# Nanobody variants against a DUF7480 domain-containing protein from Enterobacterales

Target sequence: MVIKRYSALFFRGLTVPFVFLLAGCPGKGDQLQLDETTQVKLVSDSICFRITNPQDYQPAIISINLRGTPPKKQGFIDNPSLSIRSEQLCIPPSFYQFADNGKYIVDFVLTSAGNVDEPRKFVVGVGIDHGQVYNFPLTDKEILRPYGSIEVSE

Starting nanobody (the binder), numbered sequentially along the chain: EVQLQASGGGFVQPGGSLRLSCAASGSLSRFFVIGWFRQAPGKEREFVSAIITVGRGTSYYADSVKGRFTISRDNSKNTVYLQMNSLRAEDTATYYCAPPGGFHYGEAEAYWGQGTQVTVSS

All structures and binding effects here are computed rather than measured, and may be mistaken.

## Variant 1

Problem: Say we engineer Phe103Arg/Glu107Val into the binder's CDR3. Is the prediction a gain, a loss or no real change in binding?

Solution: A gain, so this becomes the working design. Phe103 grazes target Lys141, whereas Arg103 grazes Asp140, and Val107 rests on target Pro71 as glutamate does. Both substitutions make the binder more positive, which may suit nearby acidic residues, but the pose shifts and neither can be credited alone.

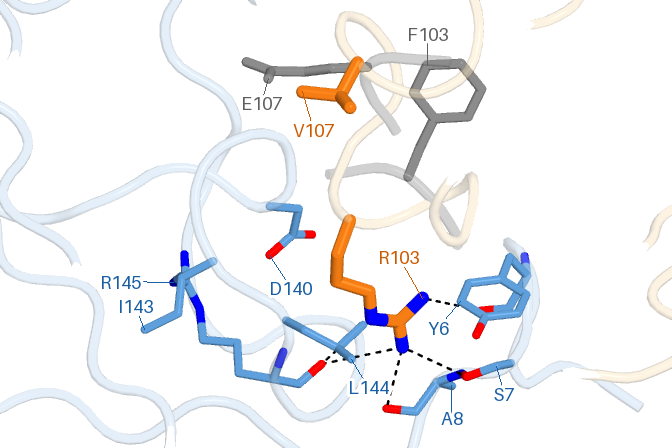
Phe103Arg/Glu107Val near target Asp140, Ile143 and Leu144, with old side chains gray, new ones orange and target residues blue. These views use one predicted model apiece and draw its polar contacts as dashes; some don't hold up in repeat predictions, and the text doesn't count them.

## Variant 2

Problem: What would you expect Val54Phe, in CDR2, to do to binding strength?

Solution: Probably strengthen it, and the substitution is kept. Valine reaches only target Pro119, while phenylalanine, in a shifted pose, covers Val109 and Thr111 too. The larger ring plausibly buries more of this mostly nonpolar patch. Binder Arg56 also trades a backbone hydrogen bond with target Val116 for one with Asp117.

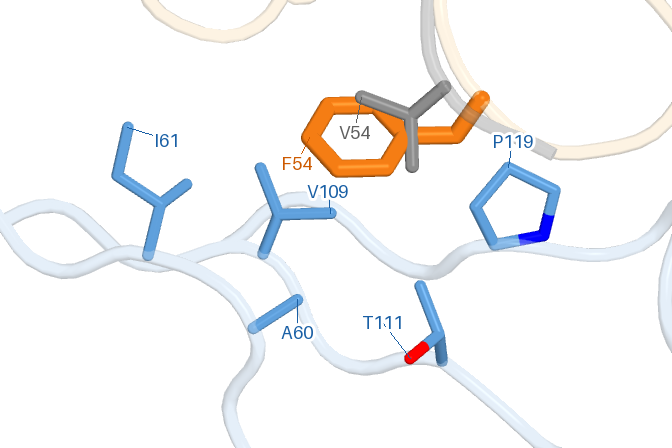
Val54Phe beside target Val109, Thr111 and Pro119.

## Variant 3

Problem: Does Ile52Gln/Pro100Ala/Val107Glu gain or lose predicted affinity relative to the working design?

Solution: It gains, and all three substitutions carry forward. In CDR2, Ile52 merely leans on target Gln33, whereas Gln52 hydrogen-bonds to it, amide to amide. In CDR3, Ala100 loosens proline's contact with target Leu32, and the restored Glu107 brushes Pro71, which valine no longer holds. The pose moves, and binder Glu1 gains a salt bridge to target Lys72. The new polar bonds may explain the gain, though no substitution is isolated.

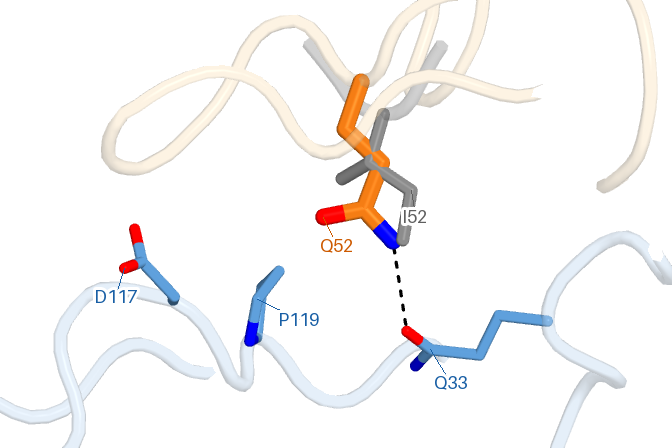
Ile52Gln with target Gln33, Asp117 and Pro119.

## Variant 4

Problem: Is Phe32Trp/Tyr105Gly/Gly106Phe a stronger or weaker predicted binder than the working design?

Solution: Neither; it is about on par and is not adopted. In CDR1, Trp32 covers the same target residues as phenylalanine: Gln33, Val109, Pro119 and Lys121. The site seems to accept a larger aromatic ring. In CDR3, position 105 stays peripheral, while Phe106 adds contacts with target Asp140, Lys141 and Leu144. Binder Arg56 loses its backbone hydrogen bond to target Asp117, perhaps offsetting these additions.

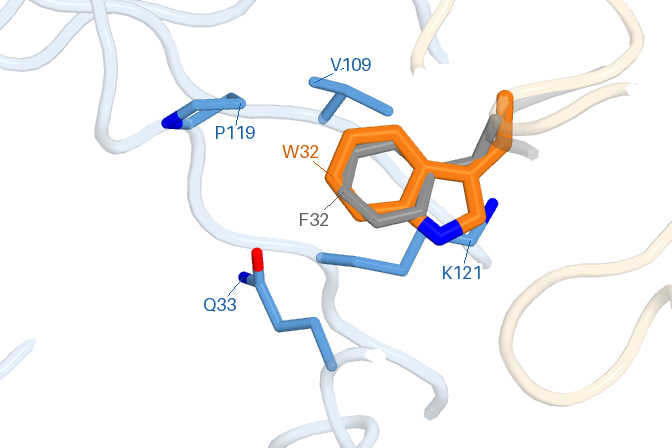
Phe32Trp among target Gln33, Val109, Pro119 and Lys121.

## Variant 5

Problem: Suppose we introduce Arg30Asp/Gly102Met/Tyr111His. Does modelled binding rise, fall or hold?

Solution: It falls sharply, and no reliable pose emerges. In the working design, CDR1's Arg30 hydrogen-bonds to the backbone of target Pro71 and lies against Phe76. In CDR3, Gly102 skims target Asp35, Ile143 and Leu144, and Tyr111 rests on Lys72. Aspartate cannot donate arginine's hydrogen bond and may repel nearby target Asp78, but any of the three could be responsible.

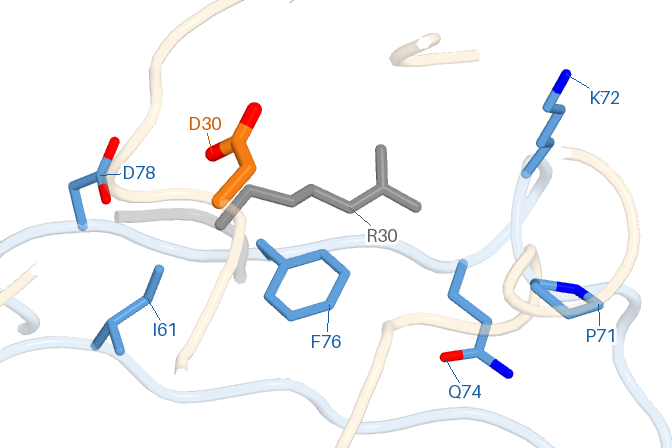
Arg30Asp, overlaid on the earlier design's pose, near target Pro71, Phe76 and Asp78.

## Variant 6

Problem: How would you expect Gly55Lys/Tyr105Phe to affect binding, if at all?

Solution: Probably weaken it. In CDR2, Lys55 lies against target Thr111 and Val116, where glycine only brushes Val116 and Asp117. Neither ring at binder position 105 makes a lasting contact. The pose shifts and binder Arg56 loses its backbone bond to target Asp117, so the loop may need glycine's flexibility.

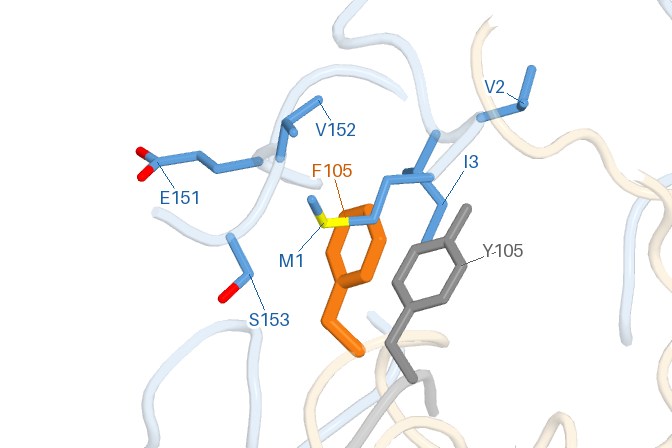
Tyr105Phe with target Met1 to Ile3 and Glu151 to Ser153.

## Variant 7

Problem: Is affinity predicted to go up or down with Phe54Leu/Arg56Ile/Glu107Thr?

Solution: Down, with a change of pose. Leu54 keeps target Val109 but gives up the ring's contacts with Thr111 and Pro119. Ile56 bonds to the backbone of target Val116 but, being uncharged, cannot keep arginine's salt bridge to Asp117. Thr107 sits closer against target Pro71, which apparently does not make up for the CDR2 losses.

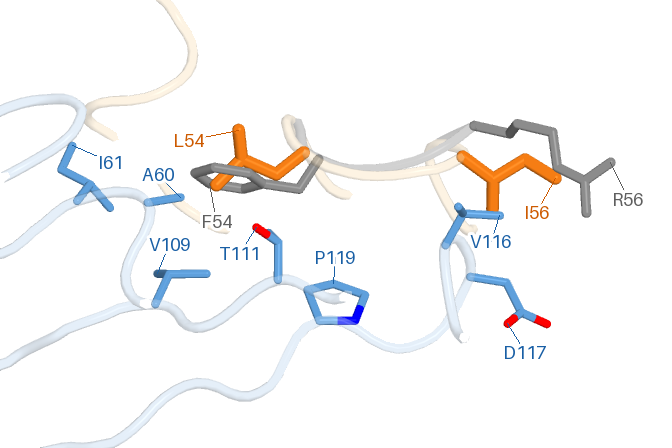
Phe54Leu/Arg56Ile against target Val109, Thr111, Val116, Asp117 and Pro119.

## Variant 8

Problem: Is Gly102Leu/Tyr111Ser modelled as stronger or weaker than the working design?

Solution: Much weaker. Leu102 only grazes target Lys141, Glu142 and Leu144, so its bulk adds little over glycine. Ser111 loses tyrosine's contact with target Lys72, and binder Ala110 lets go of Pro71. Variant 5 changes both positions too, leaving it open whether the lost glycine or the lost tyrosine matters more.

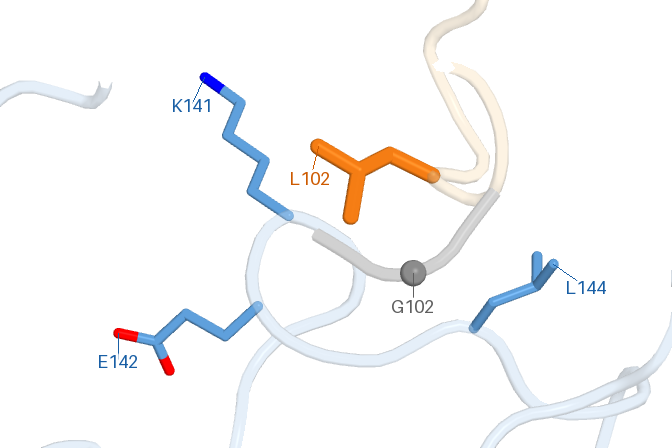
Gly102Leu near target Lys141, Glu142 and Leu144, with the old binder overlaid on the new pose.

## Variant 9

Problem: Say we put Phe32His into the binder. Is a gain, a loss or no real change predicted?

Solution: A large loss. In a shifted pose, histidine keeps target Val109 and Lys121 and picks up Asp107, but leaves Gln33 and Pro119. Binder Arg56 also loses its backbone bond to target Asp117. A smaller, polar ring is probably a poor cover for this largely nonpolar surface.

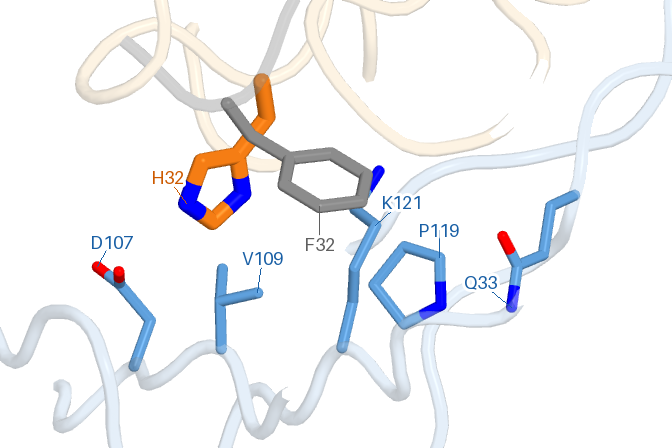
Phe32His with target Gln33, Asp107, Val109, Pro119 and Lys121.

## Variant 10

Problem: What should Ser29Tyr/Gln52Thr/His104Phe do to the strength of binding?

Solution: Probably weaken it greatly. In CDR1, Tyr29 just brushes target Ile61, as serine does. Thr52 loses glutamine's hydrogen bond to target Gln33, presumably because it is too short. In CDR3, Phe104 lies on target Pro71 instead of histidine's partner, Lys141. Either lost contact could contribute.

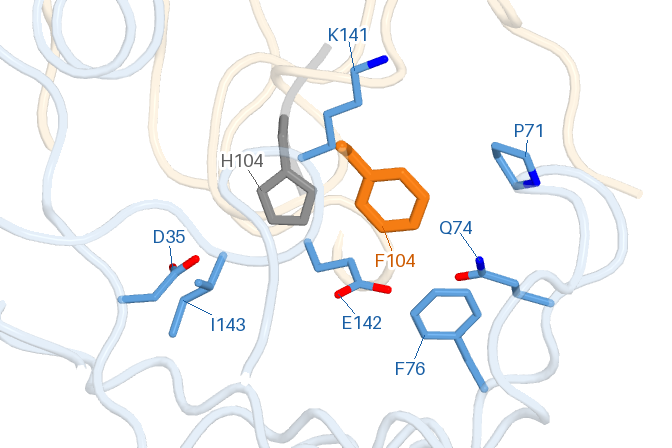
His104Phe with target Pro71, Phe76 and Lys141.

## Variant 11

Problem: Does Ala50Thr, in CDR2, gain or lose computed affinity?

Solution: It loses a great deal. Alanine hardly meets target Leu32, while threonine presses against it and the pose shifts. More contact need not mean a better fit: the branched side chain may crowd this spot and place a hydroxyl against a nonpolar partner.

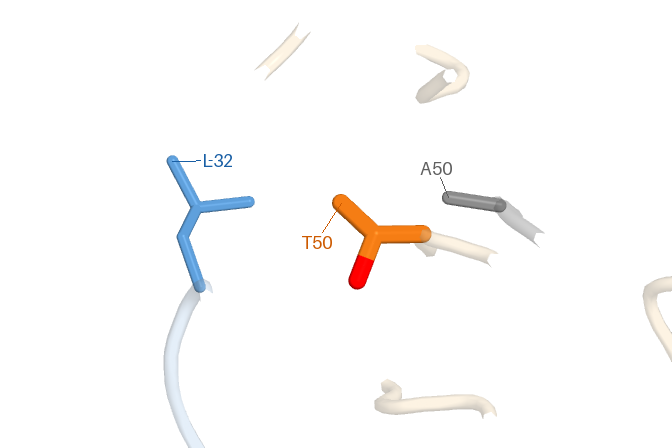
Ala50Thr beside target Leu32.

## Variant 12

Problem: Is Arg30Leu/Phe32Leu/Gly101Gln expected to bind more strongly or more weakly?

Solution: Far more weakly. Leu30 keeps target Phe76 but loses arginine's hydrogen bond to Pro71, and Leu32 of the binder retains only a glancing contact with target Lys121. In CDR3, Gln101 goes well beyond glycine's light touch, meeting target Leu32 and hydrogen-bonding to Asp35 and the Gln33 backbone. Yet the pose shifts and binder Gln52 loses its own bond to target Gln33, so the additions seem to be outweighed.

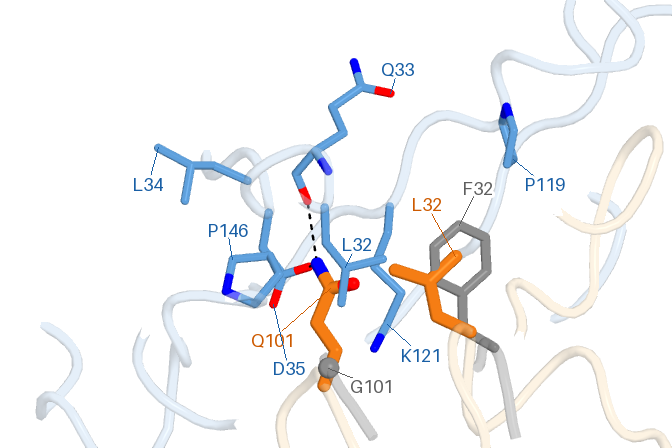
Gly101Gln/Phe32Leu with target Leu32, Gln33, Asp35, Pro119 and Lys121.

## Variant 13

Problem: Suppose we make Phe32Leu alone. Does predicted binding improve, decline or stay level?

Solution: It declines steeply. Leucine reaches the same four target residues as phenylalanine, but the pose moves, binder Phe54 leaves target Val109 and Thr111, and binder Glu1 loses its salt bridge to target Lys72. Taken with the histidine and tryptophan variants, this suggests that position 32 needs a broad, hydrophobic ring to seat the binder.

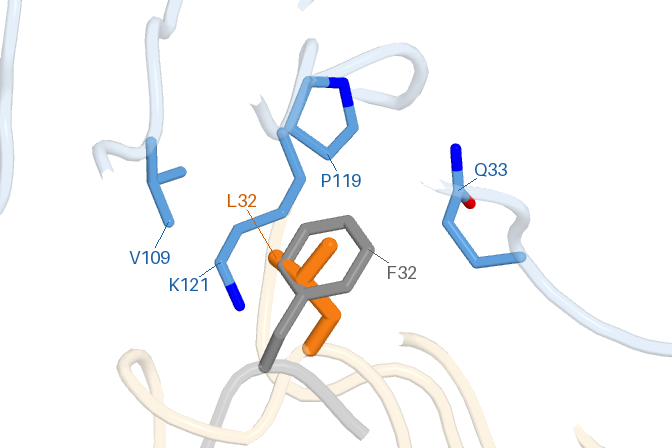
Phe32Leu among target Gln33, Val109, Pro119 and Lys121.

## Variant 14

Problem: What effect on binding would you expect from Ala50Val?

Solution: Probably a weakening, though less than with threonine. Valine grazes target Leu32, like alanine, and also Tyr147. The pose shifts, bringing binder Phe37 and Arg45 onto target Ile150 and Val152. The contacts do not explain the loss, but both branched replacements fare worse, suggesting that small size matters here.

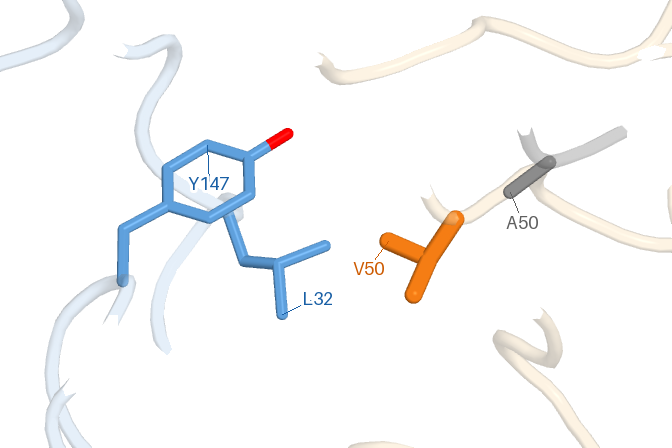
Ala50Val near target Leu32 and Tyr147.

## Variant 15

Problem: Does Ser29Pro/Ala100Met raise or lower modelled affinity?

Solution: It lowers it. Pro29 keeps serine's faint contact with target Ile61 but not Asp78, and Met100 engages target Leu32 more fully than alanine does. These contacts offer no clear cause; proline may constrain CDR1, or methionine may be too bulky.

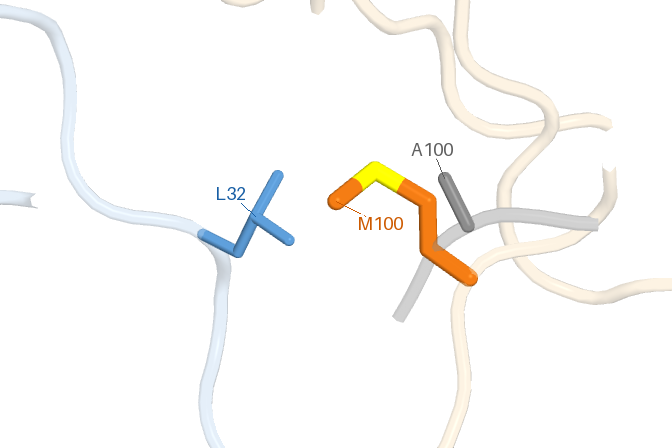
Ala100Met against target Leu32.

## Variant 16

Problem: Is Arg56Lys/Tyr111Ile a stronger or weaker binder in the prediction?

Solution: Weaker. Lys56 keeps the backbone hydrogen bond to target Asp117 but loses the salt bridge, so positive charge may be insufficient without arginine's reach and forked tip. Ile111 moves from tyrosine's partner, target Lys72, onto Pro71, which binder Ala110 releases. Either substitution could account for the decline.

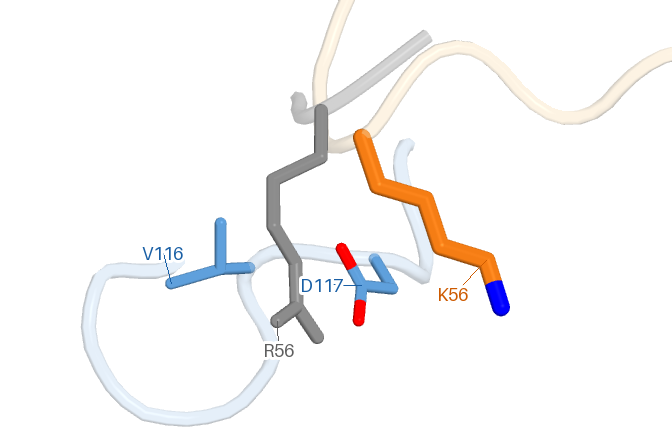
Arg56Lys beside target Val116 and Asp117.

## Variant 17

Problem: Say we engineer in Ser29Arg/Tyr111Phe. Is the forecast a gain, a loss or no real change?

Solution: No real change, so the working design stands. Arg29 turns serine's faint contacts into a salt bridge with target Asp78 and hydrogen bonds to Asn79 and the Ala60 backbone. Phe111 keeps target Lys72 and adds Pro71, hinting that the ring matters more than the hydroxyl. Binder Glu1 loses its salt bridge to target Lys72, which may cancel the gains.

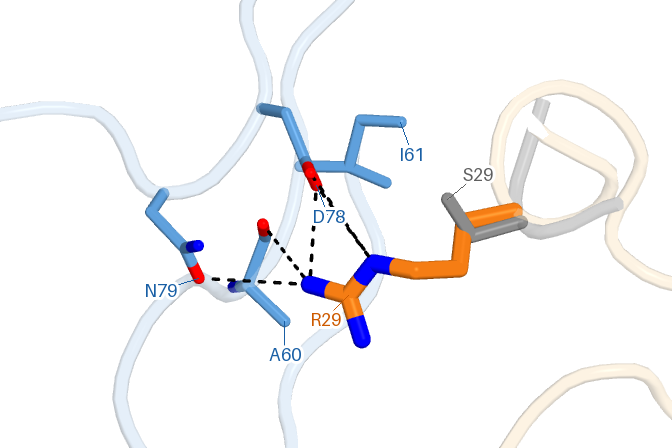
Ser29Arg with target Ala60, Ile61, Asp78 and Asn79.

## The final design

The best design overall is variant 3, carrying Ile52Gln/Val54Phe/Pro100Ala/Phe103Arg. It is predicted to bind far better than the starting nanobody, with a confidently modelled interface.

Final sequence: EVQLQASGGGFVQPGGSLRLSCAASGSLSRFFVIGWFRQAPGKEREFVSAIQTFGRGTSYYADSVKGRFTISRDNSKNTVYLQMNSLRAEDTATYYCAPAGGRHYGEAEAYWGQGTQVTVSS

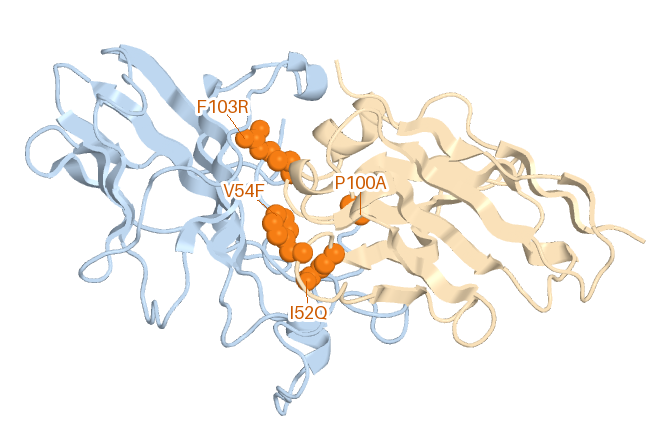
The final complex, with the target pale blue, the binder pale orange and side chains that differ from the start as orange spheres.

## What this target wants

The predictions favor large hydrophobic rings over target Val109 and Pro119. Binder Phe32 and Phe54 have the clearest support, since both positions are tested by single substitutions.

Around them, on evidence from combined substitutions, the predictions favor binder Gln52 bonding to target Gln33, Arg56 pairing with Asp117, Arg30 reaching the Pro71 backbone, and tyrosine or phenylalanine at 111 against Lys72. Binder Arg103 ends up bonded to target Gln74 and Asp107. In the framework, Tyr60, Tyr61, Asp63 and Lys66 hold the target loop from Lys28 to Leu32, and Glu1 pairs with target Lys72, though none is varied.

The predictions argue against leucine or histidine at binder position 32, branched residues at 50 and, less certainly, bulk at 55, 100 and 102. Added contacts seem to bring little when they displace established ones.